Student: The target is caspase recruitment domain family member 18: MADKTLRKKRNLFIHSVGEGTINALLDDLLEDGVISQEEMYKVRYENSTVMDKARVLIDFVIGKGPRASQKFIKHLCEEDPELAWKLCLHL

The starting binder is a nanobody: QVQLVESGGGLVQAGGSLRLSCAASGSTSNIFLTGWYRQAPGKQRELVATISRKGGTFYADSVKGRFTISRDNAKNTVYLQMNSLKPEDTAVYYCRHTSADDEAFYSYWGQGTQVTVSS

In silico complex, binder last:
């Protein structure tokens, strides 16, 4: 369901997202318990380009399944409505 | 469990302004996104503008620069300020709230308010 939706939007997300939105999503997903402190660290500090950060982040979320993916979509709609619209995720 | 009431529609001349209100009542704590949609006769309902709980906004290209969405959290009310109205803006305007739980996203719609822009 939501993880299949994100899988279809994966490449457009990676090529479209800015670092500010990534940082906001990391904070939101950490607060929700969707990602761990270690996973947040990997995205933020172990990837040098914005596209690589985006790739690691969305793949972590997709791999956690549909509930995690639903929370990601919710946060994206809240943080970056322009990108959410571009991805056709404007609920 | 959530009820939405739109108001502020009416008849206005082209170039005029209206402010629509969407007042929410009931269990509003899970609402994270609010949107205004419109439907003209014979057309599909289209998104006009959204505002998120965090204040992020989106506007359709046809209304950018003319319409402004805003929220008053104390009143649980979302507004759509419509300036420089055109006859093509004539439609029934609907407020939509979106909530989420662990299982799904849920949408709540108001009954709509008519906006008619005369030339």
């Amino acid at each position: 369901m939501a993880d299949k939706t994100l899988r279809k939007k994966r490449n457009l997300f990676i090529h479209s997202v800015g670092e500010g939105t990534i940082n906001a999503l990391l904070d939101d997903l950490l607060e929700d318990g969707v990602i761990s402190q270690e996973e947040m660290y990997k995205v933020r500090y172990e990837n040098s380009t914005v596209m690589d950060k985006a790739r690691v982040l969305i793949d972590f979320v997709i791999g956690k399944g549909p509930r995690a993916s639903q929370k990601f979509i919710k946060h994206l709609c809240e943080e970056d409505p322009e990108l959410a619209w571009k991805l056709c995720l404007h609920l | 469990q959530v009820q939405l009431v739109e108001s502020g529609g009416g008849l206005v001349q082209a170039g005029g302004s209206l402010r629509l209100s969407c007042a929410a009542s009931g269990s509003t704590s899970n609402i994270f996104l609010t949107g205004w949609y419109r439907q003209a006769p014979g057309k599909q309902r289209e998104l006009v503008a959204t505002i998120s709980r965090k204040g992020g906004t989106f506007y359709a290209d046809s209304v950018k620069g003319r319409f402004t969405i805003s929220r008053d959290n104390a009143k649980n009310t979302v507004y759509l300020q419509m300036n420089s109205l055109k006859p093509e803006d004539t439609a029934v305007y609907y407020c939509r709230h979106t909530s989420a739980d662990d299982e799904a996203f849920y949408s709540y719609w108001g009954q709509g308010t008519q906006v008619t822009v005369s030339s």

Where do they meet?

Tutor: On a mostly helical surface of the target. From the binder's CDR1, Phe32 rests against target Lys74, Glu78 and Leu91. CDR2 covers the acidic Asp28, Glu78 and Glu79, along with Pro81, Glu82 and Trp85. CDR3 meets Arg67, Gln70, Ile73, Lys74 and Leu91. Numbering runs sequentially along each chain, without an antibody scheme. Every structure and binding effect here is computed, not measured.

Student: Does the binder mutation F32Y disrupt association with the target?

Tutor: Yes, predicted association is disrupted. Tyr32 still meets target Lys74 and Glu78 and adds Cys77, but both it and binder Phe105 lose target Leu91. The added hydroxyl may be awkward to accommodate. The starting design remains the running best, which only an improvement replaces.

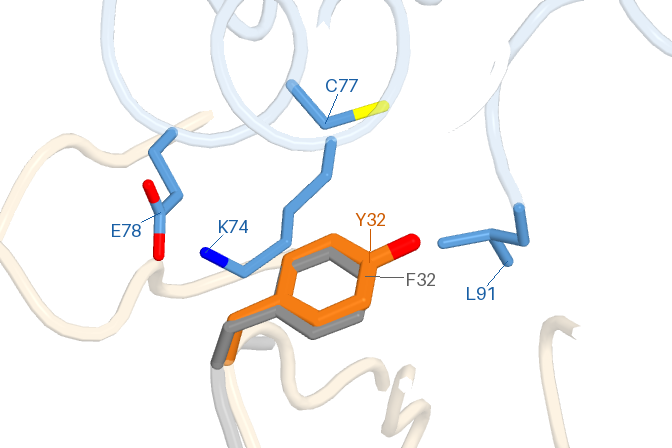
F32Y beside target Lys74, Cys77, Glu78 and Leu91, with the old side chain gray, the new one orange and target residues blue. Only one of the repeated predictions is pictured each time, with dashes for its possible hydrogen bonds; some don't hold up in repeat predictions, and the text doesn't count them.

Student: Does S52H strengthen or weaken the complex?

Tutor: It weakens the modelled complex greatly. In CDR2, Ser52 lies against target Glu78 and hydrogen-bonds to its backbone. With histidine, the binder cannot be placed reliably, perhaps because a ring crowds this close approach.

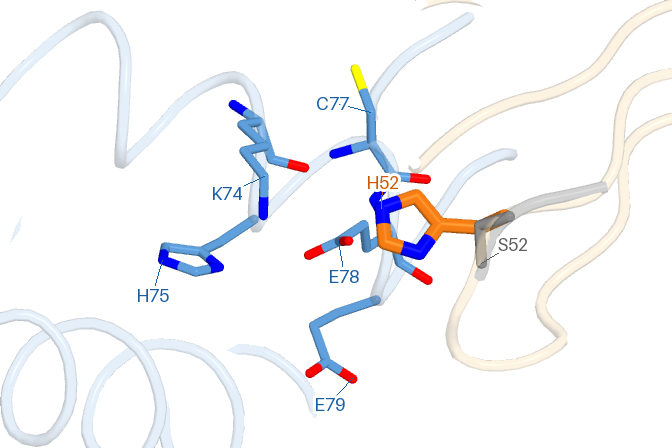
S52H laid onto the earlier design's pose, near target Lys74, Cys77, Glu78 and Glu79.

Student: Should A104Q be considered a gain-of-binding variant?

Tutor: No, predicted binding is neutral. This CDR3 position hydrogen-bonds to target Gln70 through its backbone, which glutamine does just as alanine does.

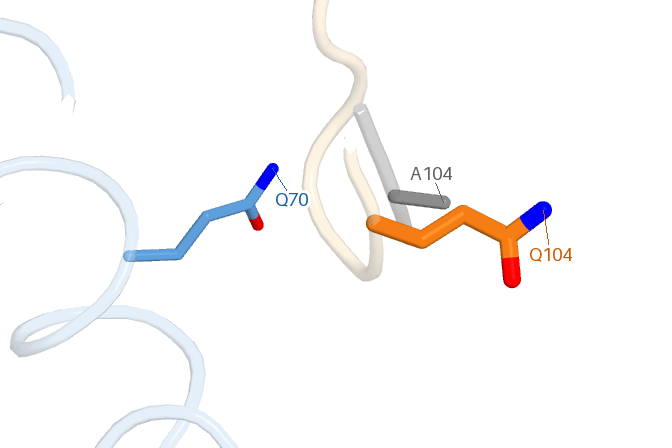
A104Q beside target Gln70.

Student: Should I prioritize D102E when choosing which binders to make?

Tutor: No particular reason; expected binding is about unchanged. Asp102 in CDR3 only grazes the target, while the longer glutamate forms a salt bridge with target Arg67, and binder Thr98 settles against target Leu91. These additions bring no evident benefit.

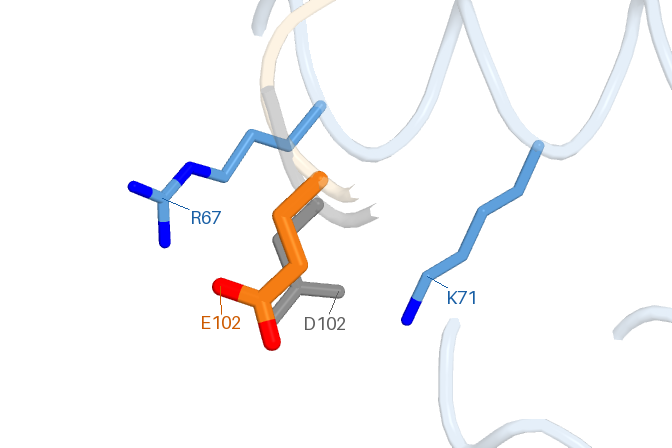
D102E with target Arg67 and Lys71.

Student: How does A104G affect the thermodynamic favourability of binding?

Tutor: It is essentially unaffected in the prediction. Gly104 gives up the backbone hydrogen bond to target Gln70, suggesting that neither this bond nor alanine's methyl group is essential.

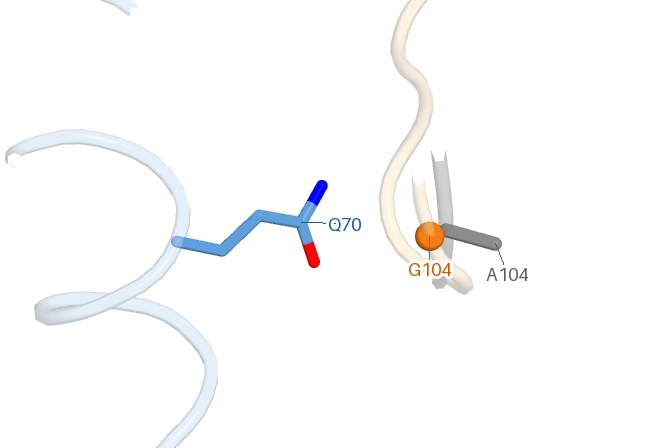
A104G next to target Gln70.

Student: Does F105A disrupt association?

Tutor: Yes, computed association is severely disrupted. Phe105 in CDR3 lies across target Gln70, Ile73, Lys74 and Leu91, and the alanine candidate has no dependable binding arrangement. The ring probably supplies a hydrophobic anchor that a methyl group cannot replace.

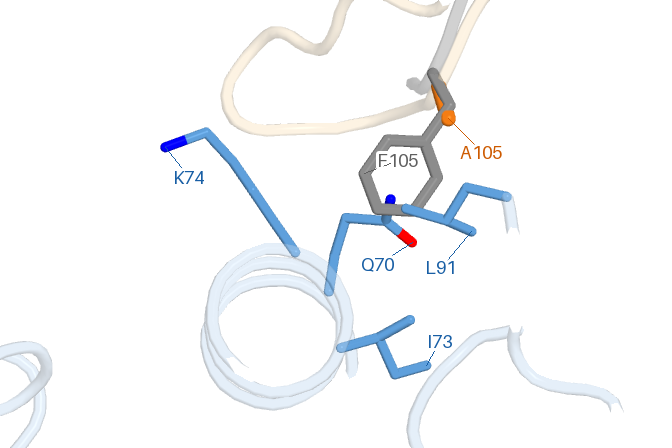
F105A among target Gln70, Ile73, Lys74 and Leu91.

Student: Does S52Y+D102W strengthen or weaken the complex?

Tutor: It is predicted to weaken it. Tyr52 touches target Cys77, Glu78 and Pro81 but lacks serine's hydrogen bond, and binder Lys54 loses its salt bridges to target Asp28 and Glu79. Trp102 gains packing against target Arg67 and a backbone bond to Gln70. Crowding at position 52 would fit S52H too, though this pair does not isolate the cause.

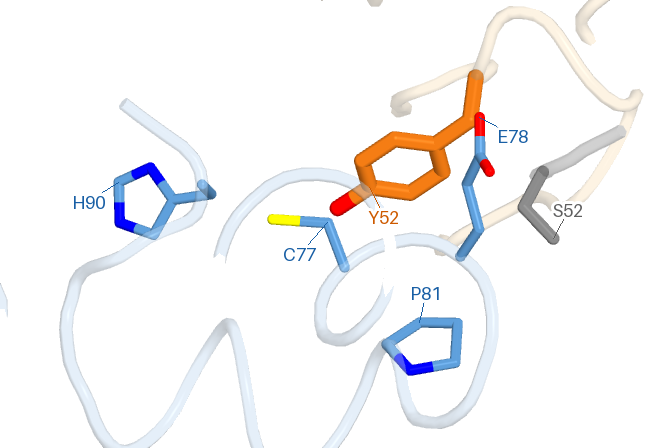
S52Y with target Cys77, Glu78, Pro81 and His90.

Student: Is E103D a gain-of-binding variant?

Tutor: No, modelled binding is neutral. Although shorter, aspartate preserves this CDR3 position's negative charge and its salt bridge with target Arg67.

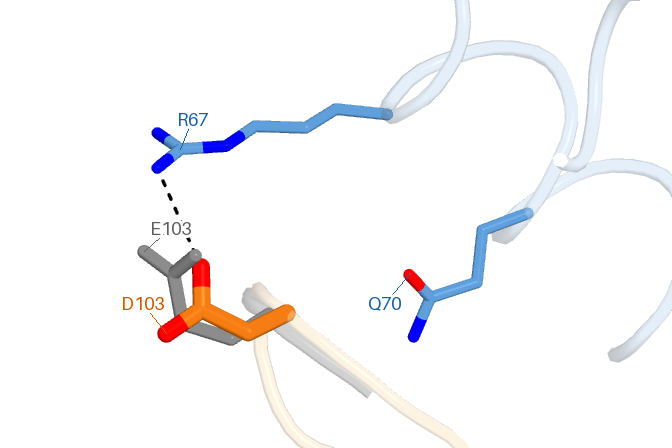
E103D beside target Arg67 and Gln70.

Student: Should I prioritize T98K?

Tutor: No particular reason; predicted binding holds level. Thr98 in CDR3 just brushes target Leu91, whereas lysine reaches the backbones of target His90 and Leu91 with hydrogen bonds. Binder Phe32 and Phe105 both lose Leu91, with Phe32 picking up target Cys77, so the changes may cancel.

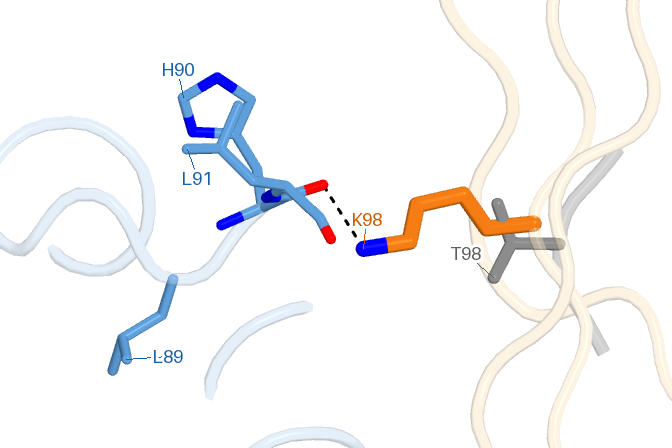
T98K near target Leu89, His90 and Leu91.

Student: How is the favourability of binding affected by F58L?

Tutor: Computed favourability stays about the same. Phe58 in CDR2 covers target Pro81, Glu82 and Trp85, and leucine keeps Glu82 and Trp85. A nonaromatic hydrophobic side chain seems sufficient here.

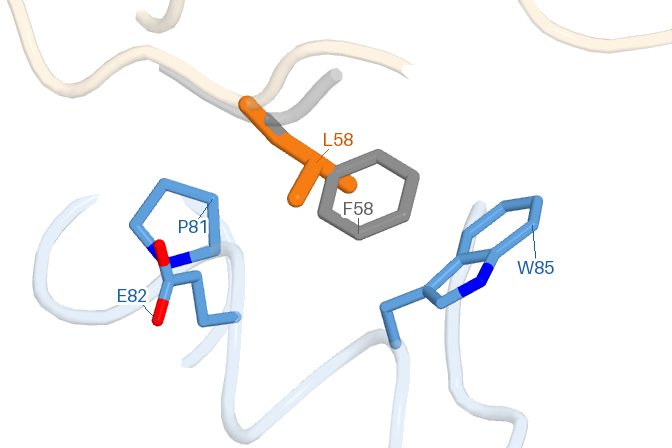
F58L with target Pro81, Glu82 and Trp85.

Student: Does A104T+F105M disrupt association?

Tutor: Yes, in the prediction it does. Thr104 loses the backbone bond to target Gln70, while Met105 retains phenylalanine's neighbours. Binder Phe32 and Lys54 lose packing against target Leu91 and Glu78, respectively. Since position 104 tolerates other mutations, flexible methionine may be a poor substitute for the flat ring, but neither mutation is seen alone.

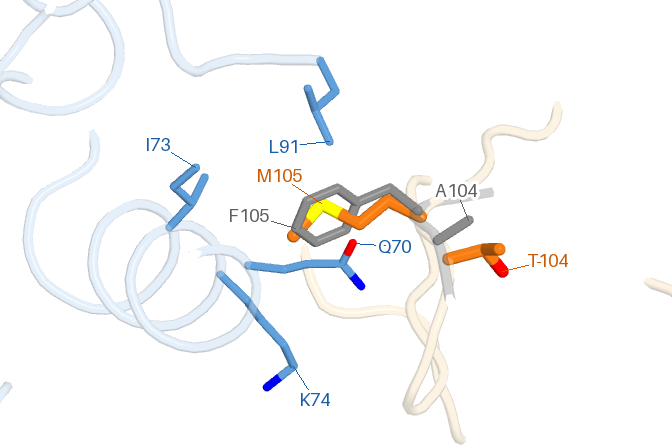
A104T+F105M among target Gln70, Ile73, Lys74 and Leu91.

Student: Does D102E+E103R strengthen or weaken the complex?

Tutor: It is expected to do neither. Reversing the charge at 103 removes the salt bridge to target Arg67, and both new side chains only skim the surface. Binder Phe32 also trades target Leu91 for Cys77. The Arg67 bridge appears dispensable.

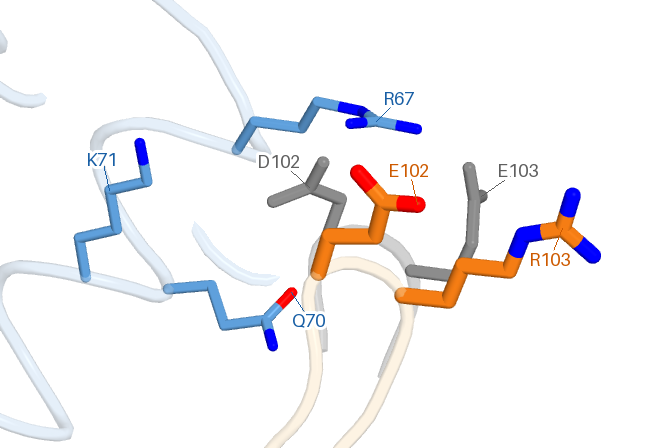
D102E+E103R near target Arg67, Gln70 and Lys71.

Student: Should A100D be considered a gain-of-binding variant?

Tutor: Yes, it gains predicted binding. Ala100 in CDR3 hardly reaches target Gln70 and Lys74, whereas aspartate lies against Lys74 and forms a salt bridge. Pairing with a charge already flanked by binder Phe32 and Phe105 plausibly explains the gain. A100D joins the running best.

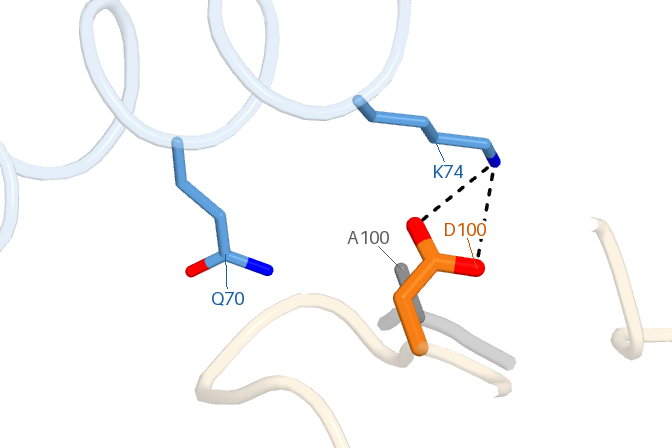
A100D with target Gln70 and Lys74.

Student: With Asp100 in place, should I prioritize F32Y?

Tutor: No, deprioritize it; expected binding falls sharply. Tyr32 again loses target Leu91, and binder Lys54 comes off target Glu78, although Asp100 adds a hydrogen bond to target Gln70. The contacts do not explain why the penalty is larger now.

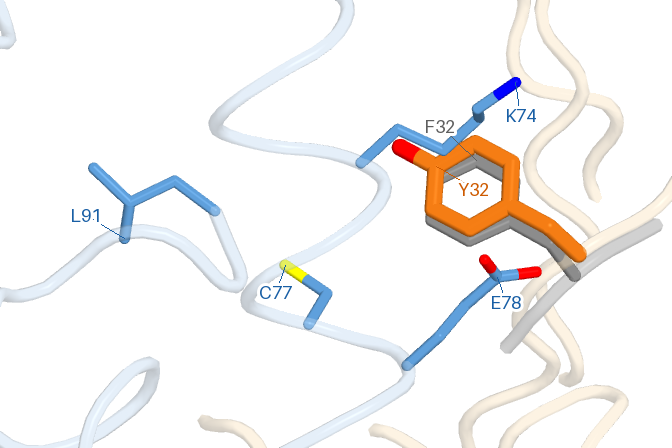
F32Y near target Lys74, Cys77, Glu78 and Leu91.

Student: How does G56N affect the favourability of binding?

Tutor: Predicted favourability goes up. Gly56 in CDR2 makes little contact, but asparagine hydrogen-bonds to the backbones of target Glu78 and Glu79 and leans on Pro81. Binder Arg96 also gains a bond to the backbone of target His90. The amide probably suits the backbone groups available here. The running best now carries G56N+A100D.

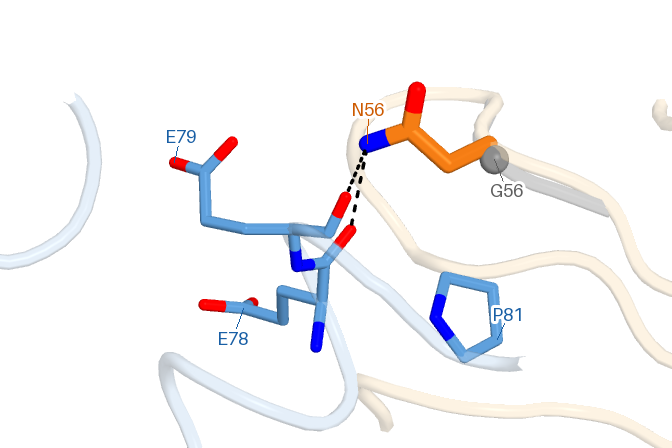
G56N beside target Glu78, Glu79 and Pro81.

Student: Does D100L disrupt association?

Tutor: Yes, modelled association suffers. Leucine still touches target Lys74 but cannot form the salt bridge. Binder Asp101 and Ala104 lose their backbone bonds to target Gln70, while Glu103 gains one. With both alanine and leucine behind aspartate, charge seems to be what counts. Asp100 stays.

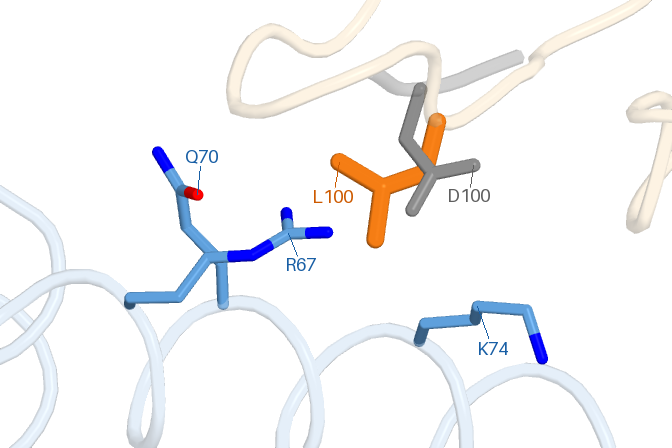
D100L with target Arg67, Gln70 and Lys74.

Student: Does F32S+F58L strengthen or weaken the complex?

Tutor: It weakens the computed complex greatly. Ser32 hydrogen-bonds to target Glu78 but gives up the ring's contacts with Lys74 and Leu91. Leu58 loses target Pro81, and binder Arg96 loses its bond to target His90. F58L alone is neutral in the starting design, so removing the Phe32 ring is the likelier cause.

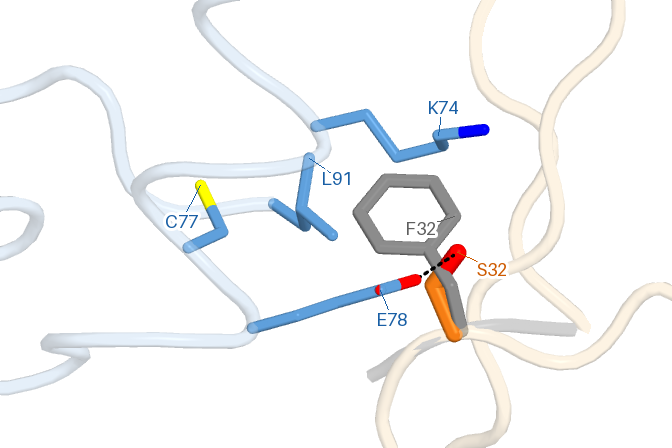
F32S among target Lys74, Cys77, Glu78 and Leu91.

Student: Is T50L+R53S a gain-of-binding variant?

Tutor: Yes, it is predicted to gain binding. In CDR2, Thr50 scarcely meets target Pro81, while leucine nestles against Pro81 and Trp85. Arg53 holds a positive charge near target Lys74; serine removes it and hydrogen-bonds to target Glu78. Binder Leu33 gains target Cys77 as Phe32 loses Leu91. Better packing, less repulsion or both may be responsible. Both mutations enter the running best.

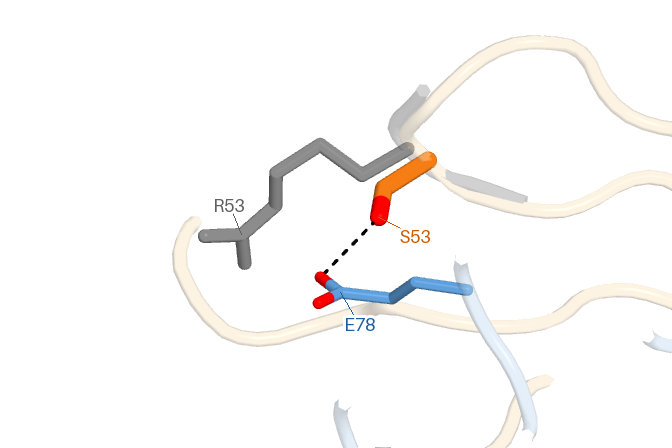
R53S beside target Glu78.

Student: Should I prioritize R96T?

Tutor: No particular reason; computed binding is about unchanged. Arg96 in CDR3 hydrogen-bonds to the backbone of target Leu91, while threonine makes no consistent contact. A new bond from binder framework Tyr37 to target His90 may compensate. Arg96 stays.

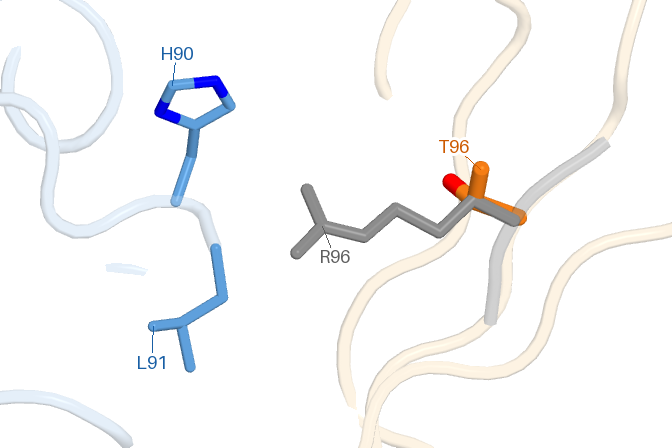
R96T near target His90 and Leu91.

Student: Which candidate is best overall?

Tutor: The one carrying T50L+R53S+G56N+A100D, with a confidently modelled interface and far better predicted binding than the start: QVQLVESGGGLVQAGGSLRLSCAASGSTSNIFLTGWYRQAPGKQRELVALISSKGNTFYADSVKGRFTISRDNAKNTVYLQMNSLKPEDTAVYYCRHTSDDDEAFYSYWGQGTQVTVSS

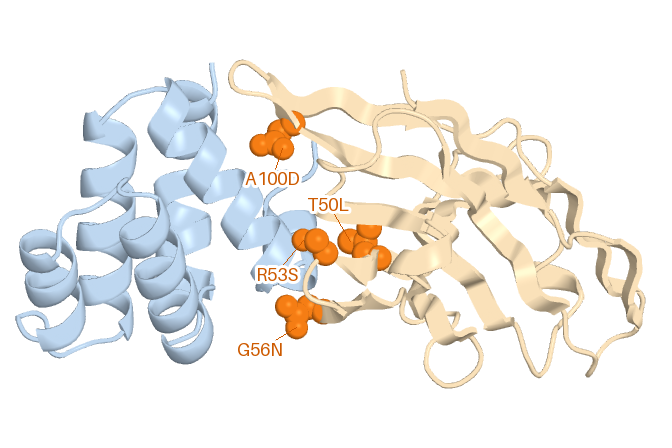
The whole final complex, with the target pale blue, the binder pale orange and the side chains changed by T50L+R53S+G56N+A100D as orange spheres.

Student: What does this target want from a binder?

Tutor: The predictions favor phenylalanines at binder positions 32 and 105, around target Lys74, with aspartate at 100 to pair with that lysine. Along target Glu78 and Glu79, they favor compact hydrogen-bonding side chains, Ser52 and Asn56, while binder Lys54 keeps its bridges to target Asp28 and Glu79. Hydrophobic Leu50 and uncharged Ser53 are favored as a pair. Leu50 joins binder Tyr37, Leu47 and Phe58 around target Trp85, and leucine also serves at 58 in the starting design.

They disfavor tyrosine at 32, bulky rings at 52, leucine in place of Asp100, and candidates that remove either anchoring phenylalanine. Binder positions 96, 98 and 102 to 104 accept several mutations with little predicted effect, and a salt bridge to target Arg67 brings no evident advantage.